A methionine on a strand of the target, a nucleotidyltransferase domain-containing protein from Verrucomicrobiota, lay against both interface helices of a 67-residue minibinder.

Target: MWDWLFQFIDPLERAGIPYALVGSVASSIYGEPRATNDLDVVIQIGANDAPRLLAAFPEKTFYVPPLDTIQTEAGRAHGAHLNVIALEGMTKADLYPLPADQRTWFERRRSIEVAGRKVWVAAPEAIILHKLLFHRESGGEKHLRDVRAMLATLGAELDRPWLDRELVRLGLALPLK

Starting binder: MAKKKKKKTKEEMKEEFKEFLKEARGETDPDIQRLLSMMLEALRQGDPEGFEKLLKEFKEKRRKRRK

This is the structural model for those sequences.
């Protein structure tokens, strides 16, 4: 059941690459039931870490982008994206190199137990911010629906003072009811 | 026009997808990245007609890519 998650998490941990699960898997871990086949992961790497990331995912077992692609994406200020595919089960991880201006979001990640192991998961406030940024770029309503659901489900558990400061800083707004 | 043969199996699509991945490795073109994701989804769903259409689209883009 959880083996497909650890196909990607284990290589990242062995390589010493800091990470945080985001997206649908993170939402499911916080208690929203969802079927999902893809993993979204924020990873903390720079261009100098590209050989380490490449080595973490051996080509015999994974599709992984070549070294120069990883270096380029790890050096981008925003919008960086890499995919890795586990060839045995045809599962995919979407890896997002951490933008420098989101370092404080990453630092709020939580260690959560999944299937007897601890994994790093983005804080709910950071997930809300990521979804609002995706909505601003894509224009779709699904991200706003997810944010509304998180606001309703989590309520007072959210660190609203922190979230509200970040919303102002980024020119973002929570969706109306 | 006569049909070529029966539907591809999931294992046949998997092998073709691996060949696609080797050929597309290092491509930064957003259209090719979109094809990768869509082909993977067609493979997971057992949709050989959708998979074949996407693979044909990739081969056409590759032929035109001779910059």
């Amino acid at each position: 059941m959880w083996d497909w998650l650890f196909q990607f998490i284990d290589p990242l941990e062995r390589a010493g690459i800091p990470y945080a699960l985001v997206g649908s898997v993170a939402s499911s871990i916080y208690g929203e039931p969802r079927a999902t086949n893809d993993l979204d992961v924020v990873i903390q790497i720079g261009a100098n870490d590209a050989p380490r990331l490449l080595a973490a995912f051996p080509e015999k077992t994974f599709y992984v982008p070549p070294l120069d692609t990883i270096q380029t994406e790890a050096g981008r200020a925003h919008g960086a994206h890499l995919n890795v595919i586990a060839l045995e089960g045809m599962t995919k991880a979407d890896l997002y190199p951490l933008p420098a201006d989101q370092r404080t979001w990453f630092e709020r990640r939580r260690s959560i137990e999944v299937a007897g192991r601890k994994v790093w998961v983005a804080a709910p406030e950071a997930i809300i911010l990521h979804k609002l940024l995706f909505h601003r770029e894509s224009g779709g309503e699904k991200h706003l629906r997810d944010v509304r659901a998180m606001l309703a489900t989590l309520g007072a558990e959210l660190d609203r003072p922190w979230l509200d400061r970040e919303l102002v800083r980024l020119g973002l707004a929570l969706p109306l009811k | 026009m006569a049909k070529k043969k029966k539907k591809k199996t999931k294992e046949e699509m998997k092998e073709e997808f691996k060949e696609f991945l080797k050929e597309a490795r290092g491509e930064t073109d957003p259209d090719i990245q979109r094809l990768l994701s869509m082909m993977l989804e067609a493979l997971r769903q057992g949709d050989p007609e959708g998979f074949e259409k996407l693979l044909k689209e990739f081969k056409e883009k590759r032929r035109k890519r001779r910059k």

That methionine, M90, formed a hydrophobic patch with I85 and the loop residues Y63 and L87. Nearby, the target offered polar N83 and acidic D38 and E59. All structures and effects described here came from computation, and none was measured experimentally.

Each mutant was made from the template, the best design up to that point, and compared with it. Substitutions always refer to the binder.

## E12Q

E12Q left predicted affinity essentially unchanged, and the starting design remained the template. Neither glutamate nor glutamine at this helix 1 position held a contact with the target, so the charge probably had little to act on.

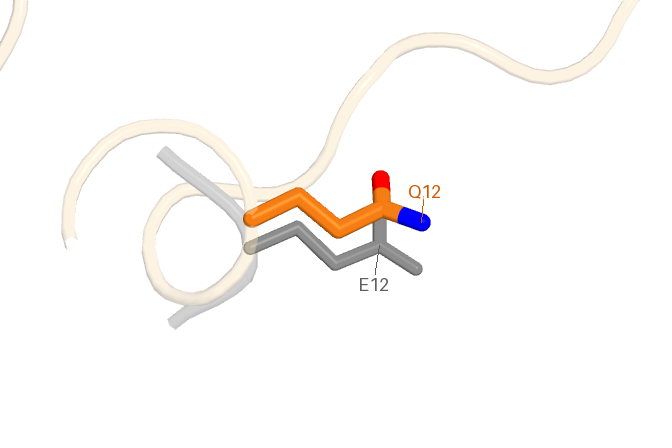
E12Q, with no target residue close enough to draw; close-ups show old side chains in gray, new ones in orange and target residues in blue. Only one of the repeated predictions is pictured each time, with dashes for its possible hydrogen bonds; the discussion ignores those that don't recur across predictions.

## R25H

With R25H, predicted affinity decreased sharply. From helix 1, R25 had formed a salt bridge with target E59, hydrogen-bonded to the V64 backbone and rested against Y63 and P66. Histidine retained only the P66 contact. Shorter and mostly uncharged, it probably could not replace arginine's reach and hydrogen-bond donors along this loop.

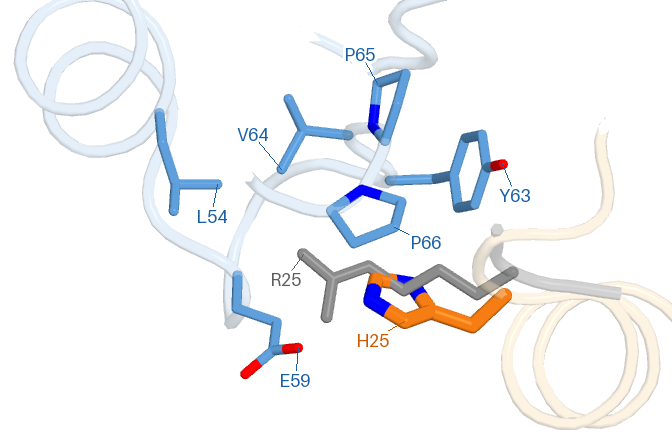
R25H with target E59, Y63, V64 and P66.

## K14Y, R25S, L36E

The K14Y, R25S, L36E mutant was expected to be a much weaker binder. It could not be placed reliably on the target, so its contacts were unknown. K14 had touched target M90 and the E88 backbone, and L36, on helix 2, had covered I85. Losing the arginine or bringing a carboxylate to the hydrophobic patch could each have been costly.

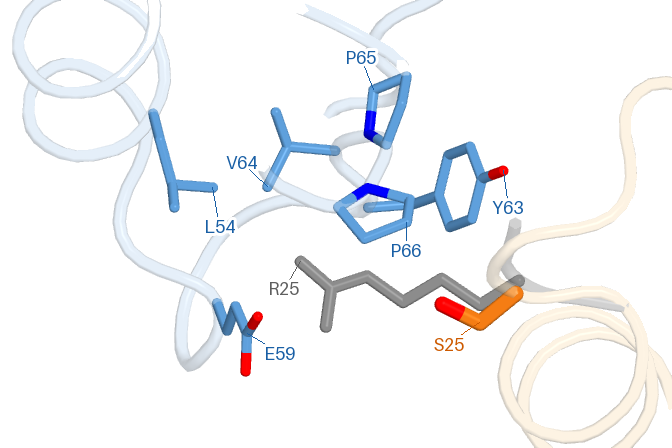
R25S, laid onto the template's pose, with target E59, Y63, V64 and P66.

## K18I, L21V, R44V

Together, K18I, L21V and R44V made little difference to predicted affinity and were not kept. On helix 1, I18 held target M90 but lost L87, while V21 kept Y63 and traded I85 for L87. On helix 2, V44 only grazed M90, giving up arginine's salt bridge to D38 and its hydrogen bonds to the N37 and M90 backbones. Binder R25 shifted to the E59 and F62 backbones, and Q33 gained P65, which may have offset the losses.

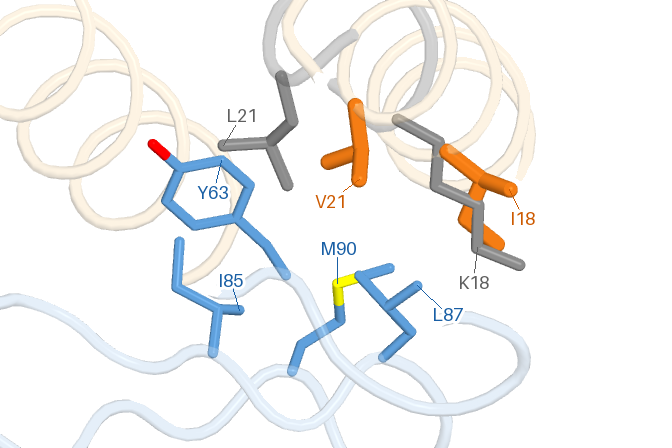
L21V and K18I with target Y63, I85, L87 and M90.

## L21W

Predicted affinity decreased with L21W. Tryptophan kept leucine's contacts with target Y63 and I85 and added V64, but its neighbors rearranged. Binder F17 and K18 gained Y63 and S37 bonded to K92, while K14 lost the E88 backbone, K18 lost M90 and R25 lost Y63. The large ring may have disturbed the seating of helix 1.

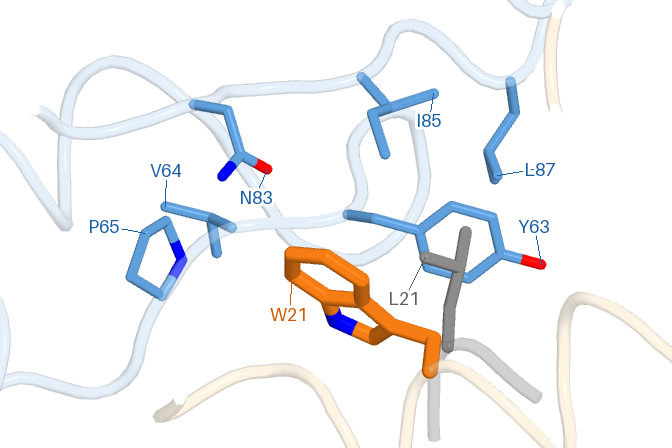
L21W with target Y63, V64 and I85.

## L21F, L36I, L40M

Combining L21F, L36I and L40M produced a large decrease in predicted affinity, and no dependable model of the complex. The original leucines had covered target Y63, I85, M90 and K92. All the replacements were hydrophobic, which suggested that shape mattered too, although no single substitution could be blamed.

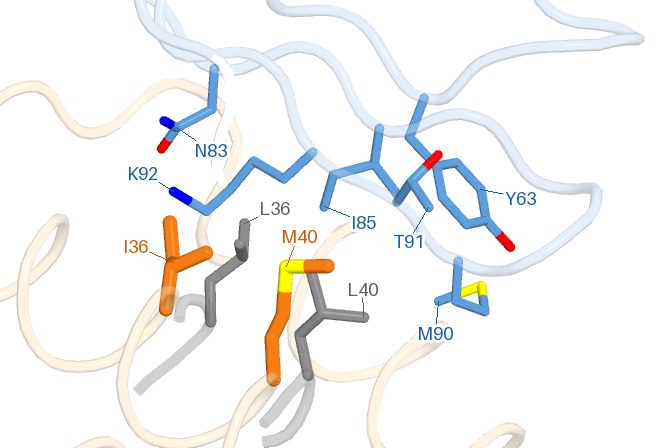
L40M and L36I with target Y63, I85, M90 and K92.

## K14R, Q33D, R44A

K14R, Q33D and R44A gave a mutant expected to bind far more weakly. R14 still lay against target M90 but lacked lysine's bond to the E88 backbone. On helix 2, D33 hydrogen-bonded to N83, as glutamine had, and also to H81, while A44 had no lasting contact. Since the mutant carrying R44V had tolerated losing the D38 salt bridge, that loss alone seemed an incomplete explanation.

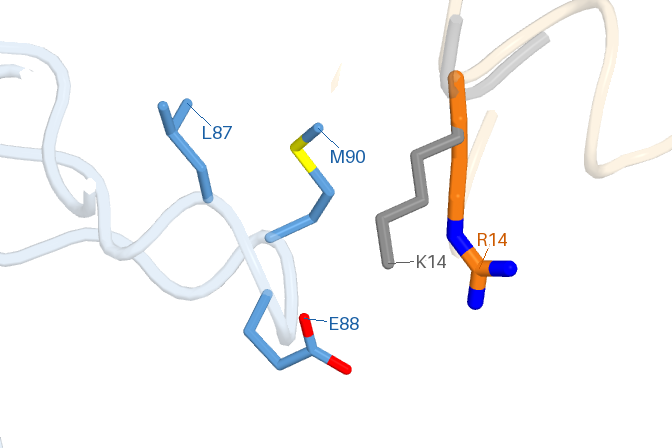
K14R with target L87, E88 and M90.

## Q33N

The Q33N mutant was expected to be a weaker binder. Glutamine had hydrogen-bonded to target N83, whereas asparagine only brushed N83 and H81. Binder R25 also moved from V64 and P66 to the E59 and F62 backbones. The same amide on a side chain one carbon shorter apparently could not keep the bonding geometry.

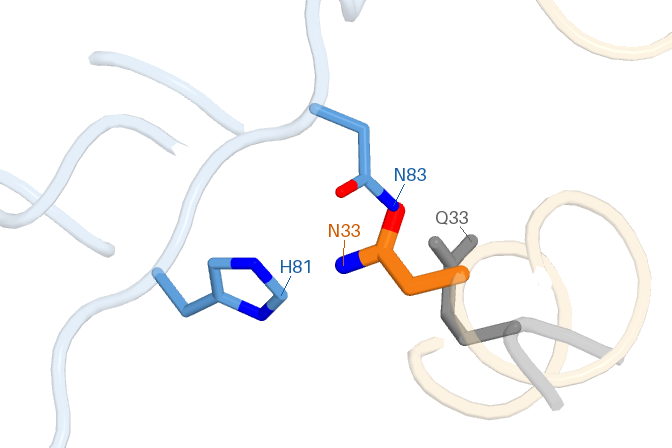
Q33N with target H81 and N83.

## E27I, L40H, R44K

Predicted affinity increased with E27I, L40H and R44K, and this mutant became the template. In the binder's loop, I27 lightly touched target P66 and T69, where glutamate had made no stable contact. H40 kept leucine's packing on K92 and replaced its packing on M90 with a hydrogen bond to that residue's backbone, a plausible fit for the exposed edge of a strand. K44 retained the D38 salt bridge without arginine's backbone bonds.

Elsewhere, binder L21 gained M90, T28 gained P66, and R25 left V64 and P66 for the F62 backbone, while K14 lost its bond to E88. The improvement could not be assigned to any one substitution.

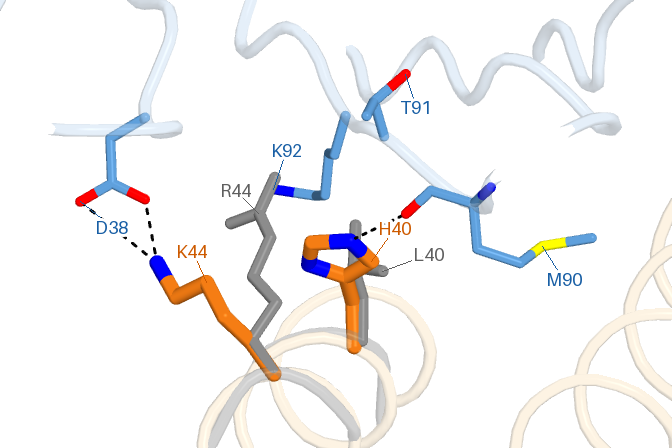
R44K and L40H, with the old binder laid onto the new pose, beside target D38, M90 and K92.

## L43F

L43F had no appreciable effect on predicted affinity and was not carried forward. Both side chains packed against target M90 from helix 2. Binder K14 regained the E88 backbone while F17 lost I85, so the larger ring seemed to be accommodated without net benefit.

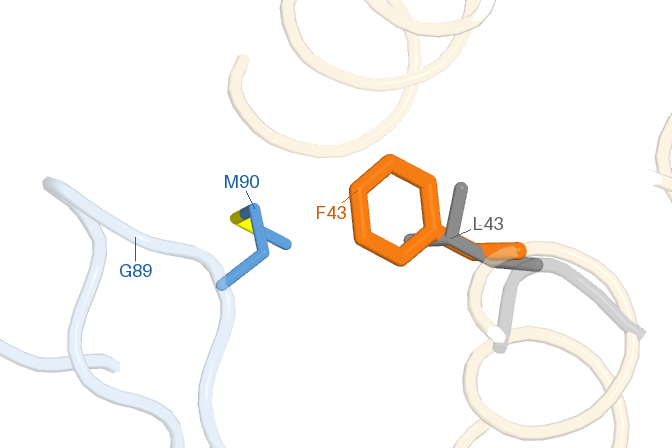
L43F with target G89 and M90.

## L21Y, I27L, S37G

For L21Y, I27L and S37G, predicted affinity decreased steeply, and the binder's placement became uncertain. In the template, L21 had contacted target Y63, I85 and M90, I27 had skimmed P66 and T69, and S37 had hydrogen-bonded to N83. Another aromatic at position 21 may have crowded the patch, but glycine also removed the serine hydroxyl and could have destabilized helix 2.

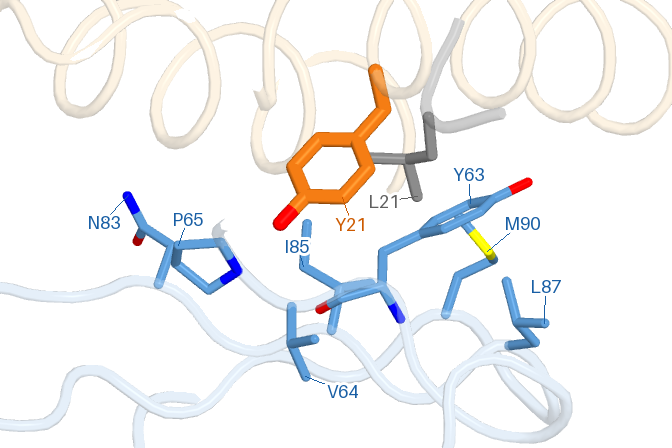
L21Y with target Y63, I85 and M90.

## Q33T

Q33T decreased predicted affinity. In this template, Q33 hydrogen-bonded to target Y63 and N83, packed against P65, and also bonded to N83 through its own backbone. Threonine exchanged all of this for packing on H81. As with asparagine, a short polar side chain seemed unable to span the site.

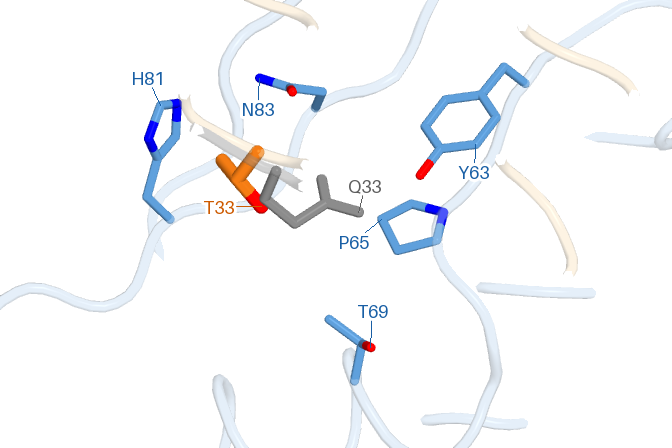
Q33T with target Y63, P65, H81 and N83.

## A24M, Q33I, L43F

A weaker binder was expected from A24M, Q33I and L43F. On helix 1, M24 packed against target Y63, which alanine had scarcely reached. F43 stayed on M90, and binder K14 recovered the E88 backbone. I33 lost glutamine's hydrogen bonds and only grazed T69 and N83. L43F had been neutral alone, so Q33I was the likeliest cause, though A24M could not be excluded.

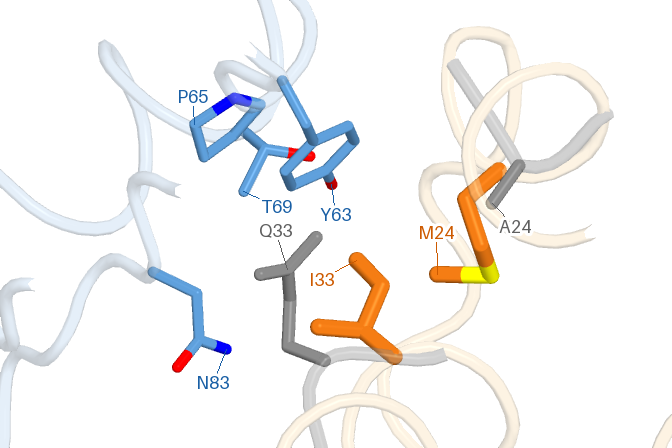
Q33I and A24M with target Y63, P65, T69 and N83.

## F17M, L21I, R25L

The helix 1 substitutions F17M, L21I and R25L lowered predicted affinity. M17 kept target M90 but lost I85, while I21 added L87 to leucine's contacts. L25 lay against E59 and Y63 but could form neither the E59 salt bridge nor the bond to the F62 backbone. Added hydrophobic contact apparently did not make up for what the arginine and phenylalanine had supplied.

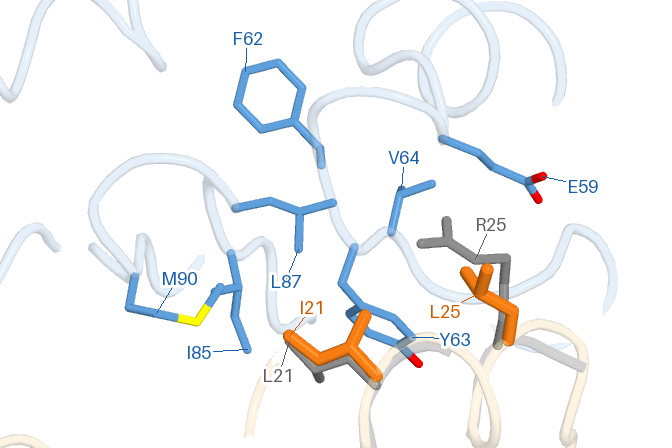
L21I and R25L with target E59, F62, Y63, I85, L87 and M90.

## T28F, L36M, K44Q

With T28F, L36M and K44Q, the mutant was expected to be a weaker binder. In the loop, F28 left target P66 for D68, T69 and T72. M36 extended leucine's contact with Y63 to N83 and I85, while Q44 lost the D38 salt bridge and only brushed N37 and M90. The lost charge pair or the displaced loop contact may have outweighed the extra packing.

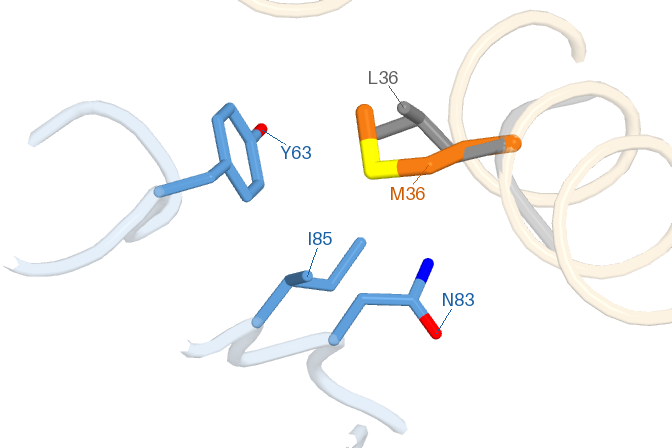
L36M with target Y63, N83 and I85.

## L36V

L36V increased predicted affinity, and the mutant became the template. Valine kept leucine's contact with target Y63 and added N83, although binder L21 lost M90. The compact side chain may have let helix 2 settle more comfortably beside N83, but the contacts alone did not establish why it helped.

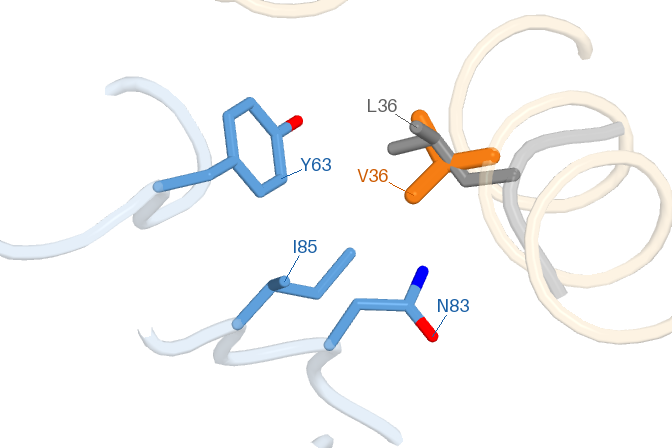
L36V with target Y63, N83 and I85.

## T28W

Predicted affinity fell with T28W. Threonine had rested on target P66, whereas tryptophan lay against D68, and a new hydrogen bond from binder Q33 to the N83 backbone did not compensate. Like phenylalanine here, the ring gave up the proline contact, suggesting that this loop position suited a small side chain.

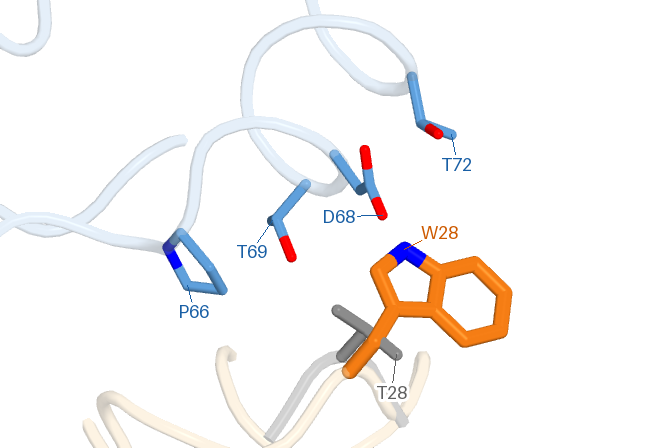
T28W with target P66, D68, T69 and T72.

## E52A

Predicted affinity stayed about the same with E52A, which was not kept. Neither side chain at this helix 3 position engaged the target, consistent with the lack of effect.

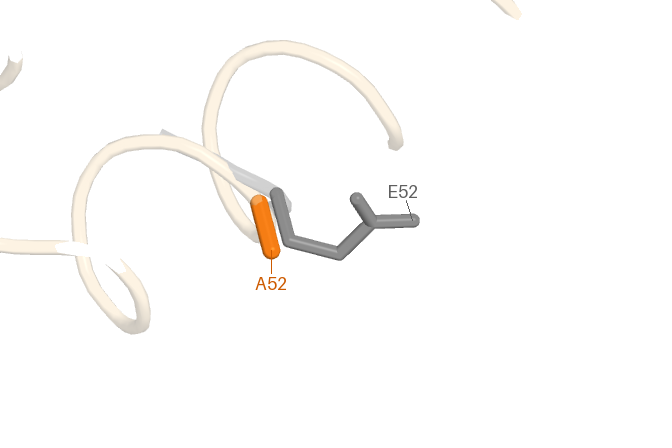
E52A, with no target residue close enough to draw.

## The best design

The best design carried E27I, L36V, L40H and R44K. It had a confidently modelled interface and was expected to be a stronger binder than the starting design.

Final binder: MAKKKKKKTKEEMKEEFKEFLKEARGITDPDIQRLVSMMHEALKQGDPEGFEKLLKEFKEKRRKRRK

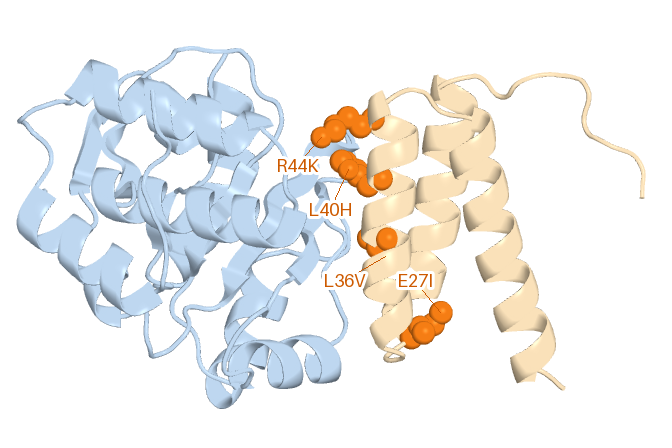
The final complex, with the target in pale blue, the binder in pale orange and side chains that differ from the start as orange spheres.

## What the predictions favored

The predictions favored hydrophobic cover for target Y63, I85 and M90, supplied by binder F17, L21 and L43 and the stalk of K18. Position 21 suited a modest aliphatic side chain, and every mutant with an aromatic there lost predicted affinity. Position 43 tolerated phenylalanine, while position 36 did better with valine than leucine.

Around this patch, long polar side chains were favored: arginine at 25 for target E59 and the neighboring backbone, and glutamine at 33 for Y63 and N83, with S37 also bonding to N83. H40 against the M90 backbone and K44 opposite D38 belonged to the best design, but they arrived together with I27 and their separate worth remained unknown.

The models argued against shortening positions 25 or 33 and against large rings at 21 or 28, where threonine sat on target P66. Substitutions away from the interface, at 12 and 52, offered no predicted gain.